The site on bacterial glycerol-3-phosphate cytidylyltransferase poses a problem of mixed chemistry: leucine, proline and tyrosine side chains lie among several aspartates. A binder has to cover the nonpolar surface without leaving those charges stripped of water and unpaired.

Target sequence: MKKVITYGTFDLLHPGHIHLLRRARALGDYLIVGVSTDDFNHKKNKNAFHNYADRRTIVEAIRYVDQVIPETSWEQKPDDILTYDIDIFVMGDDWRGQFDDLKTYCDVVYLPRTTGISTSKIKKSHLF

Starting minibinder: MLTPEEERARELYEMGAGEVAPLVPGYLRQREKHGDKVKDKVLRTFRKSLSPEMAAIYLEYLEIRAAQLKREAQ

Here is the predicted structure of the unmutated complex.
Amino acid sequence: MKKVITYGTFDLLHPGHIHLLRRARALGDYLIVGVSTDDFNHKKNKNAFHNYADRRTIVEAIRYVDQVIPETSWEQKPDDILTYDIDIFVMGDDWRGQFDDLKTYCDVVYLPRTTGISTSKIKKSHLF
Amino acid sequence: MLTPEEERARELYEMGAGEVAPLVPGYLRQREKHGDKVKDKVLRTFRKSLSPEMAAIYLEYLEIRAAQLKREAQ
């Protein structure tokens, strides 16, 4: 089983979030999503419109998401990769290079959030 | 005068393990938290893009340097 993880606040969900999650899920067999807690967003100088509990509930309902965990710190990511035996760490392209230290523990993939990677074909329908 | 351990680390560095020298502190932190699980995970990851020989060289370097760093901190 190839496990994929990604992180974000996922506030006020929009199609870009769904495109990212679908592409992340297509890289493997099981997608874990770290959703930023309200306390962690505060440390990042961010205020989400929906609180953590509501954002978690919304993300858990997305068909591409297999598991949600809280994101509580910047240092959490290597721990999660080891705890859940993650094969692929995924972030949006605007983070490119910032998580390359995780390459010690798993594959690191940055996905364009715009038209550069169109969703033209879902891997499942194309591979079979 | 280098100890045998320090000589081995220098040898591994020159064989190519210098590429992972910046990763030593992070490796130590994870090694202390998760134990041998980290060693296995890192080896699997290295072997995706490196020959078995180079993966072993990288890992041995991380192990030696992490142990040295831990002792220096005590």

All structures here are computed, and whether a change strengthens binding, weakens it or leaves it alone is likewise predicted computationally, not measured. Each design is made from, and compared with, the best so far, called the incumbent. Of the residues named below, those numbered up to 74 are the binder's and the rest are the target's.

What does Q30F/K37Q, in binder helices 2 and 3, do to the starting design?

Result: The pair is expected to hurt. Gln30 lies against Pro78, Leu82 and Tyr105, while Lys37 touches Leu82 and hydrogen-bonds to its backbone. The variant has no reliable docked model, so the cost could come from the rigid ring, the lost charge or both.

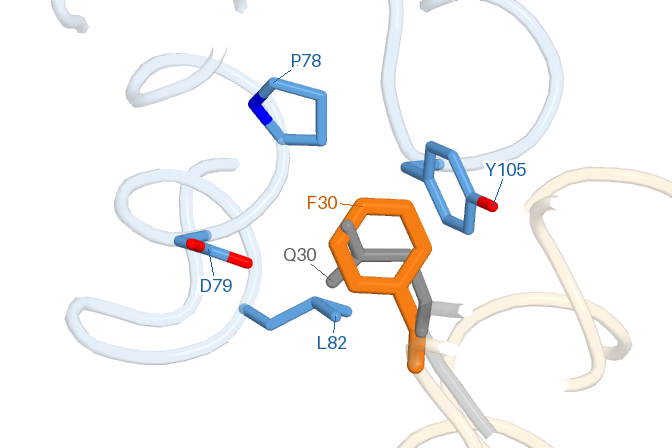
Q30F beside Pro78, Asp79, Leu82 and Tyr105, with the old side chain gray, the new one orange and target residues blue. Throughout, dashed lines are the polar contacts of just the one model drawn; the text counts only contacts that most of the models share.

How does Q30E/K41P, in the same helices, fare?

Result: The calculation strongly disfavors it and finds no dependable pose. Lys41 normally rests on Leu82 and Tyr105, forms a salt bridge with Asp85 and hydrogen-bonds to the Ile86 backbone. Proline can supply neither polar interaction, and Glu30 would bring negative charge toward an acidic surface.

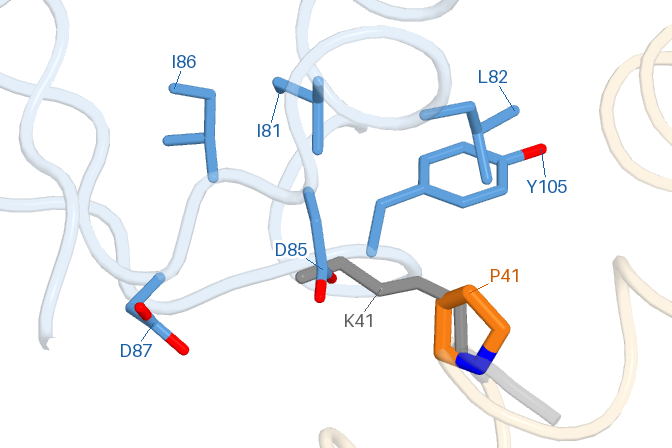
K41P near Leu82, Asp85, Ile86 and Tyr105, with the variant laid onto the earlier design's pose.

What happens with Q30M/K37R?

Result: It is expected to help greatly and becomes the incumbent. Met30 keeps glutamine's contacts with Pro78, Leu82 and Tyr105 and also reaches Asp79, as does His34. Arg37 stays against Leu82, though without the backbone hydrogen bond in this model. Flexible, nonpolar methionine plausibly suits this patch, but the two substitutions share the credit.

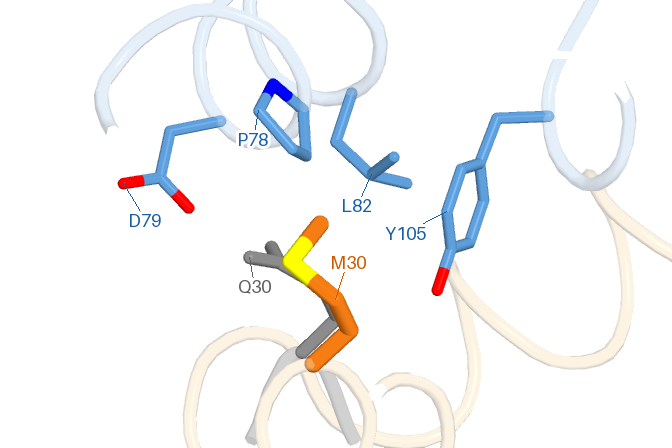
Q30M among Pro78, Asp79, Leu82 and Tyr105.

What follows from K41F/K48S, both in helix 3?

Result: This design is heavily disfavored, and its placement on the target is uncertain. It gives up the Lys41 salt bridge to Asp85 and the Lys48 salt bridge to Asp107. Neither replacement can form such a bridge, a likely source of the loss.

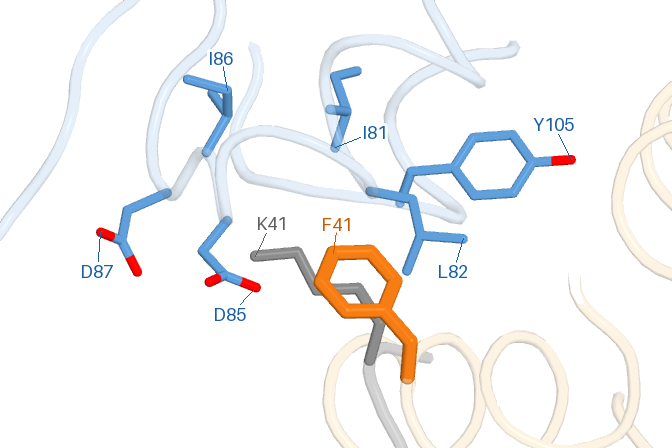
K41F near Leu82, Asp85, Ile86 and Tyr105.

What does K41P do by itself?

Result: It is expected to hurt badly, again leaving no trustworthy pose. Besides removing the links to Asp85 and Ile86, proline lacks the backbone NH a helix needs, so distortion may add to the damage. This substitution alone could account for the outcome of Q30E/K41P.

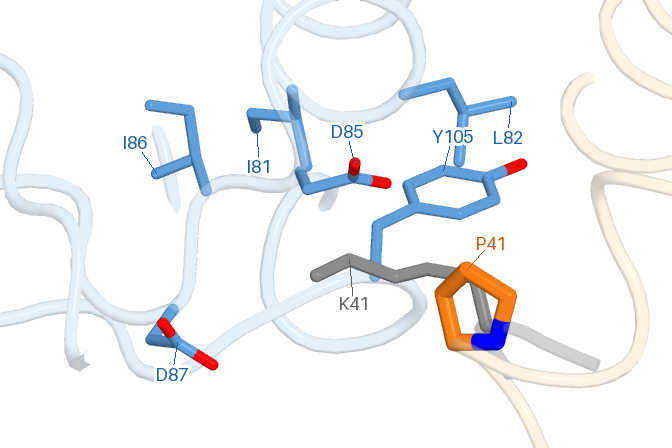
K41P near Leu82, Asp85, Ile86 and Tyr105.

Does K33R, in helix 2, make a difference?

Result: Predicted binding is essentially unchanged, and Lys33 stays. Arginine preserves the salt bridge to Asp79 while losing lysine's packing against it. The charge seems to matter more than the group carrying it.

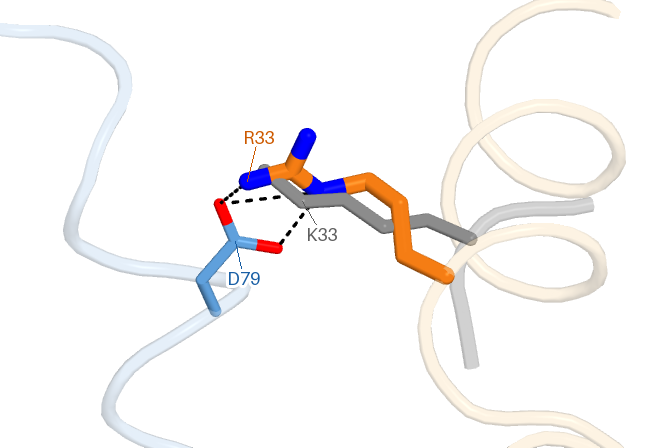
K33R beside Asp79.

How does L23F, earlier in helix 2, compare?

Result: The calculation favors it, making it the incumbent. Leu23 touched Thr104, whereas Phe23 lies against Asp100 and Asp101. The larger ring may cover more surface, enough to offset the packing lost between His34 and Asp79, Val38 and Leu82, and Lys41 and Tyr105.

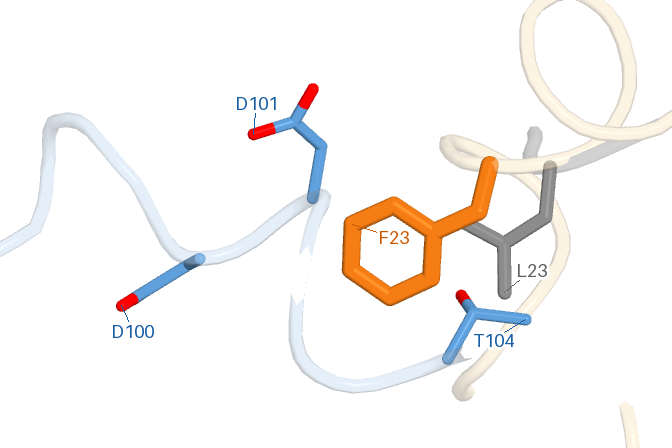
L23F with Asp100, Asp101 and Thr104.

What is the effect of F23M/K41A?

Result: It is expected to hurt severely, and no convincing complex emerges. The ring beside Asp100 and Asp101 is gone, and alanine cannot reproduce lysine's bonds to Asp85 and Ile86. Alanine suits helices, which hints that the Lys41 side chain itself matters, although the change at 23 clouds that inference.

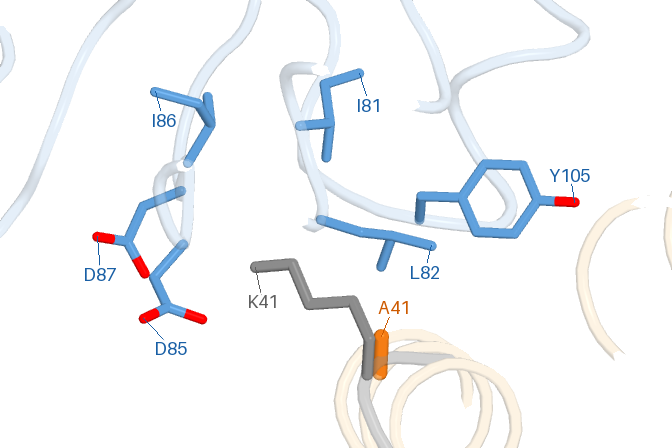
K41A near Leu82, Asp85, Ile86 and Tyr105.

What about F23Y/L62W, which involves helices 2 and 4?

Result: The combination is strongly disfavored. Trp62 packs against Thr104, which Leu62 only grazed, but Tyr23 leaves Asp100 and Asp101 and merely brushes Thr104. Val42 loses Thr104 and Met30 loses Asp79, although His34 and Val38 regain contacts. The two enlarged side chains may crowd this corner.

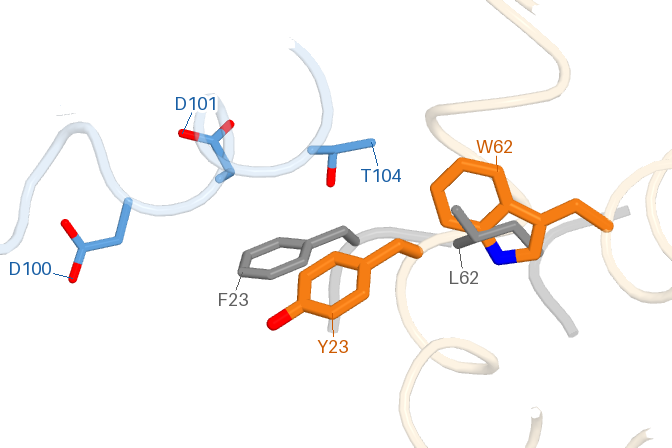
F23Y/L62W around Asp100, Asp101 and Thr104.

How does H34Q, in helix 2, turn out?

Result: It is expected to hurt a great deal. His34 hydrogen-bonds to Asp79 and rests on Leu82. Gln34 keeps the Leu82 contact but bonds to the Asp79 backbone instead, while Val38 takes over from Arg37 against Leu82. Histidine's geometry may fit better, but these modest shifts do not fully explain so large a loss.

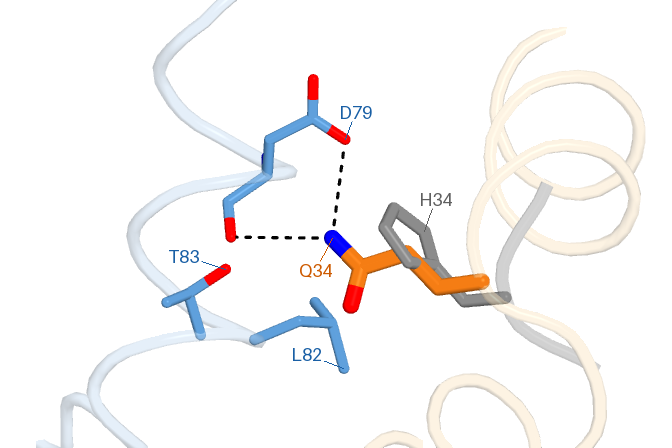
H34Q beside Asp79, Leu82 and Thr83.

What does L62F do in helix 4?

Result: It is expected to help and is carried forward. Phe62 turns leucine's glancing touch on Thr104 into real packing, with no other contacts changing. Tryptophan also reached Thr104, so the earlier loss may reflect its extra bulk or the accompanying Tyr23.

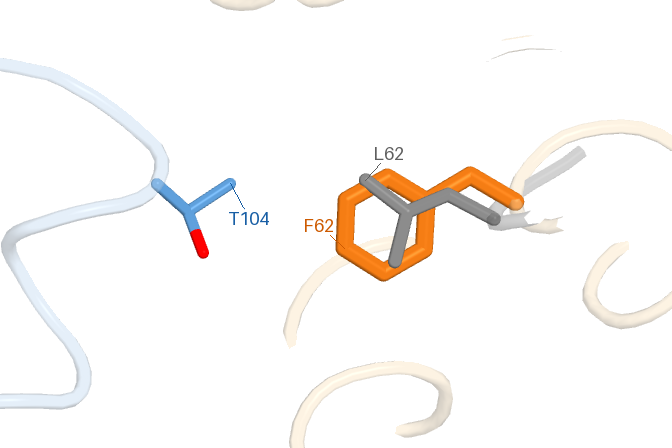
L62F beside Thr104.

Does T45K, in helix 3, change the picture?

Result: The calculation is indifferent, so Thr45 remains. Threonine contacts Thr104, Tyr105 and Cys106 and hydrogen-bonds to the Tyr105 backbone. Lysine keeps that packing, reaches Asp107 and bonds to the Lys103 backbone instead. Lys41 regains Tyr105, but Phe46 loses Thr104 and Lys48 loses a salt bridge to Asp87, so gains and losses may cancel.

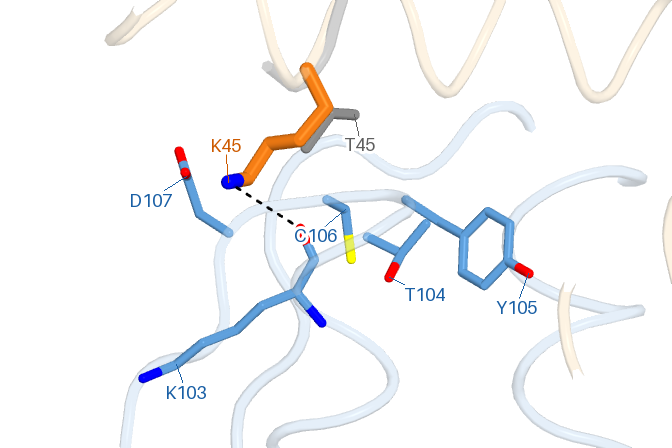
T45K along the stretch from Lys103 to Asp107.

Where does M30Q/V38N lead?

Result: It is strongly disfavored. Gln30 retains methionine's packing and adds a hydrogen bond to Asp79. Asn38 packs on Leu82 and bonds to Tyr105, both of which valine scarcely touched. However, Arg37 loses Leu82 and Lys48 loses Asp87. The new bonds may not repay the cost of removing water from two amides on a nonpolar patch, and asparagine is also a poor helix former.

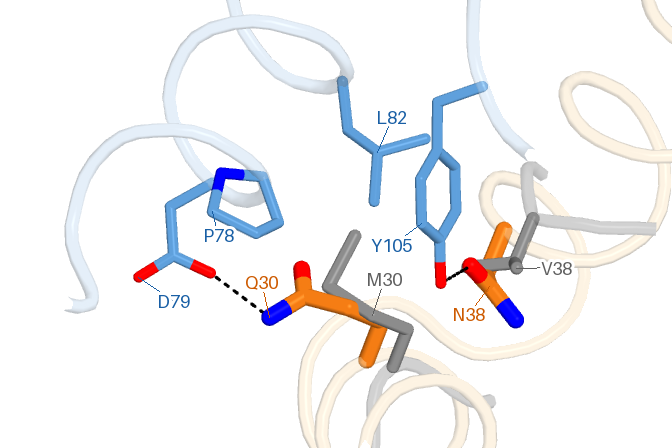
M30Q/V38N with Pro78, Asp79, Leu82 and Tyr105.

What comes of T45N/S49K, a turn apart in helix 3?

Result: The pair is favored and becomes the incumbent. Asn45 trades threonine's bond to Tyr105 for hydrogen bonds to the Lys103 and Thr104 backbone, still touching Tyr105 and Cys106. Ser49 had no steady partner, whereas Lys49 forms a salt bridge with Asp107. Either gain might outweigh the loss of the bridge from Lys48 to Asp87.

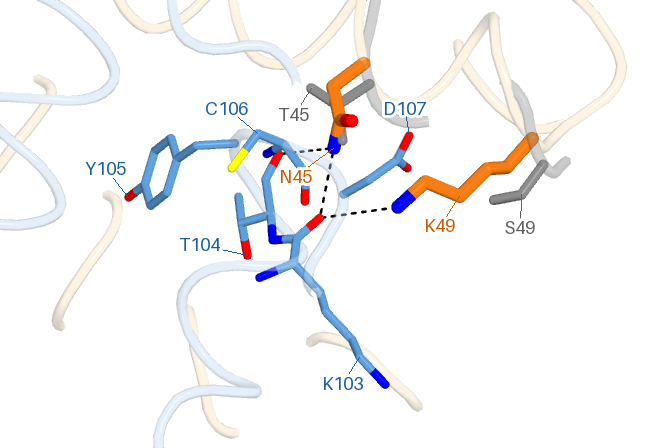
T45N/S49K along the stretch from Lys103 to Asp107.

How does N45F/F46L perform?

Result: It is expected to hurt. Phe45 spreads from Thr104 to Asp107, but its ring cannot make asparagine's hydrogen bonds. Leu46 gives up phenylalanine's contact with Thr104, Val42 loses Thr104 too, and Lys48 switches from Asp107 to Asp87. Broader packing at 45 apparently does not compensate.

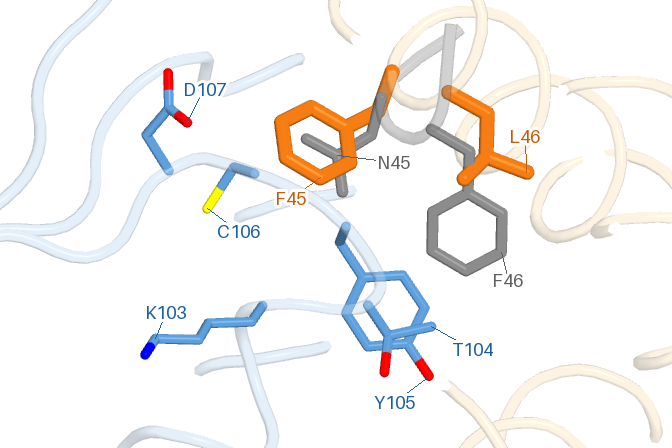
N45F/F46L along the stretch from Lys103 to Asp107.

What does M30Y do in helix 2?

Result: The calculation disfavors it by a wide margin. Tyr30 touches only Pro78, giving up methionine's contacts with Leu82 and Tyr105, and Val38 replaces Arg37 against Leu82. A rigid ring seems to fit poorly here, consistent with the outcome of Q30F/K37Q.

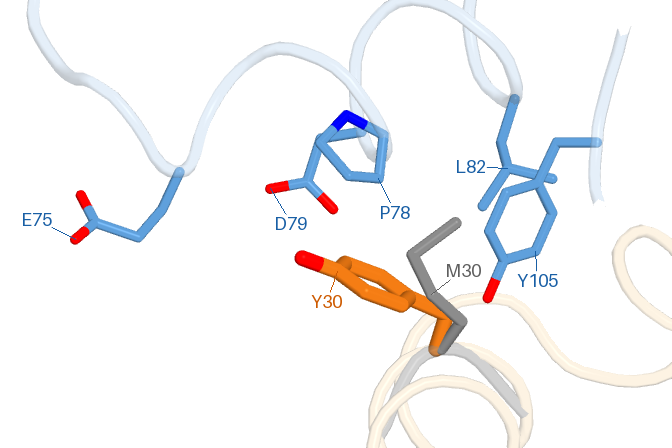
M30Y near Glu75, Pro78, Asp79, Leu82 and Tyr105, with the old binder laid onto the new pose.

The best design overall carries L23F/Q30M/K37R/T45N/S49K/L62F. It is strongly favored over the start, and its interface is predicted with confidence.

Final sequence: MLTPEEERARELYEMGAGEVAPFVPGYLRMREKHGDRVKDKVLRNFRKKLSPEMAAIYLEYFEIRAAQLKREAQ

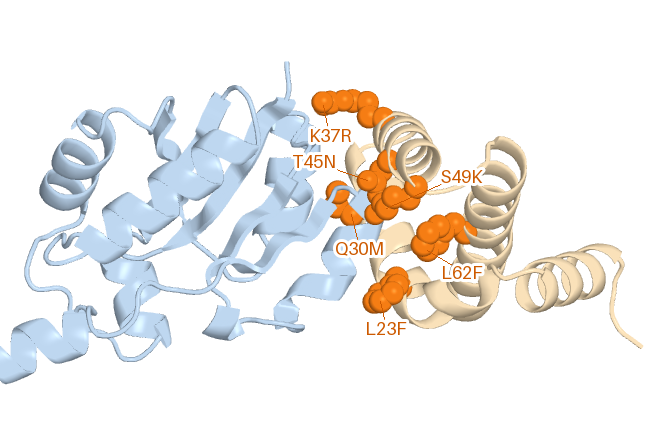
The final complex, with the target pale blue, the binder pale orange and side chains that differ from the start as orange spheres.

The predictions favor nonpolar packing bordered by positive charge. Flexible Met30 covers Pro78, Leu82 and Tyr105, supported by His34, which also bonds to Asp79, and Arg37, which bonds to the Leu82 backbone in the final model. Phe23 lies against Asp101, while Val42, Phe46 and Phe62 gather around Thr104. Position 45 appears to suit a side chain that hydrogen-bonds to the target's backbone, as asparagine does. For the aspartates, the favored arrangement has lysine or arginine at 33 for Asp79, Lys41 and Arg44 for Asp85, and Lys48 and Lys49 for Asp107.

The calculations argue against replacing Lys41, since every design that did so lost its pose, and against tyrosine at 30 or glutamine at 34. On the weaker evidence of paired substitutions, they also discourage amides at 30 and 38 together, Tyr23 with Trp62, and Phe45 with Leu46.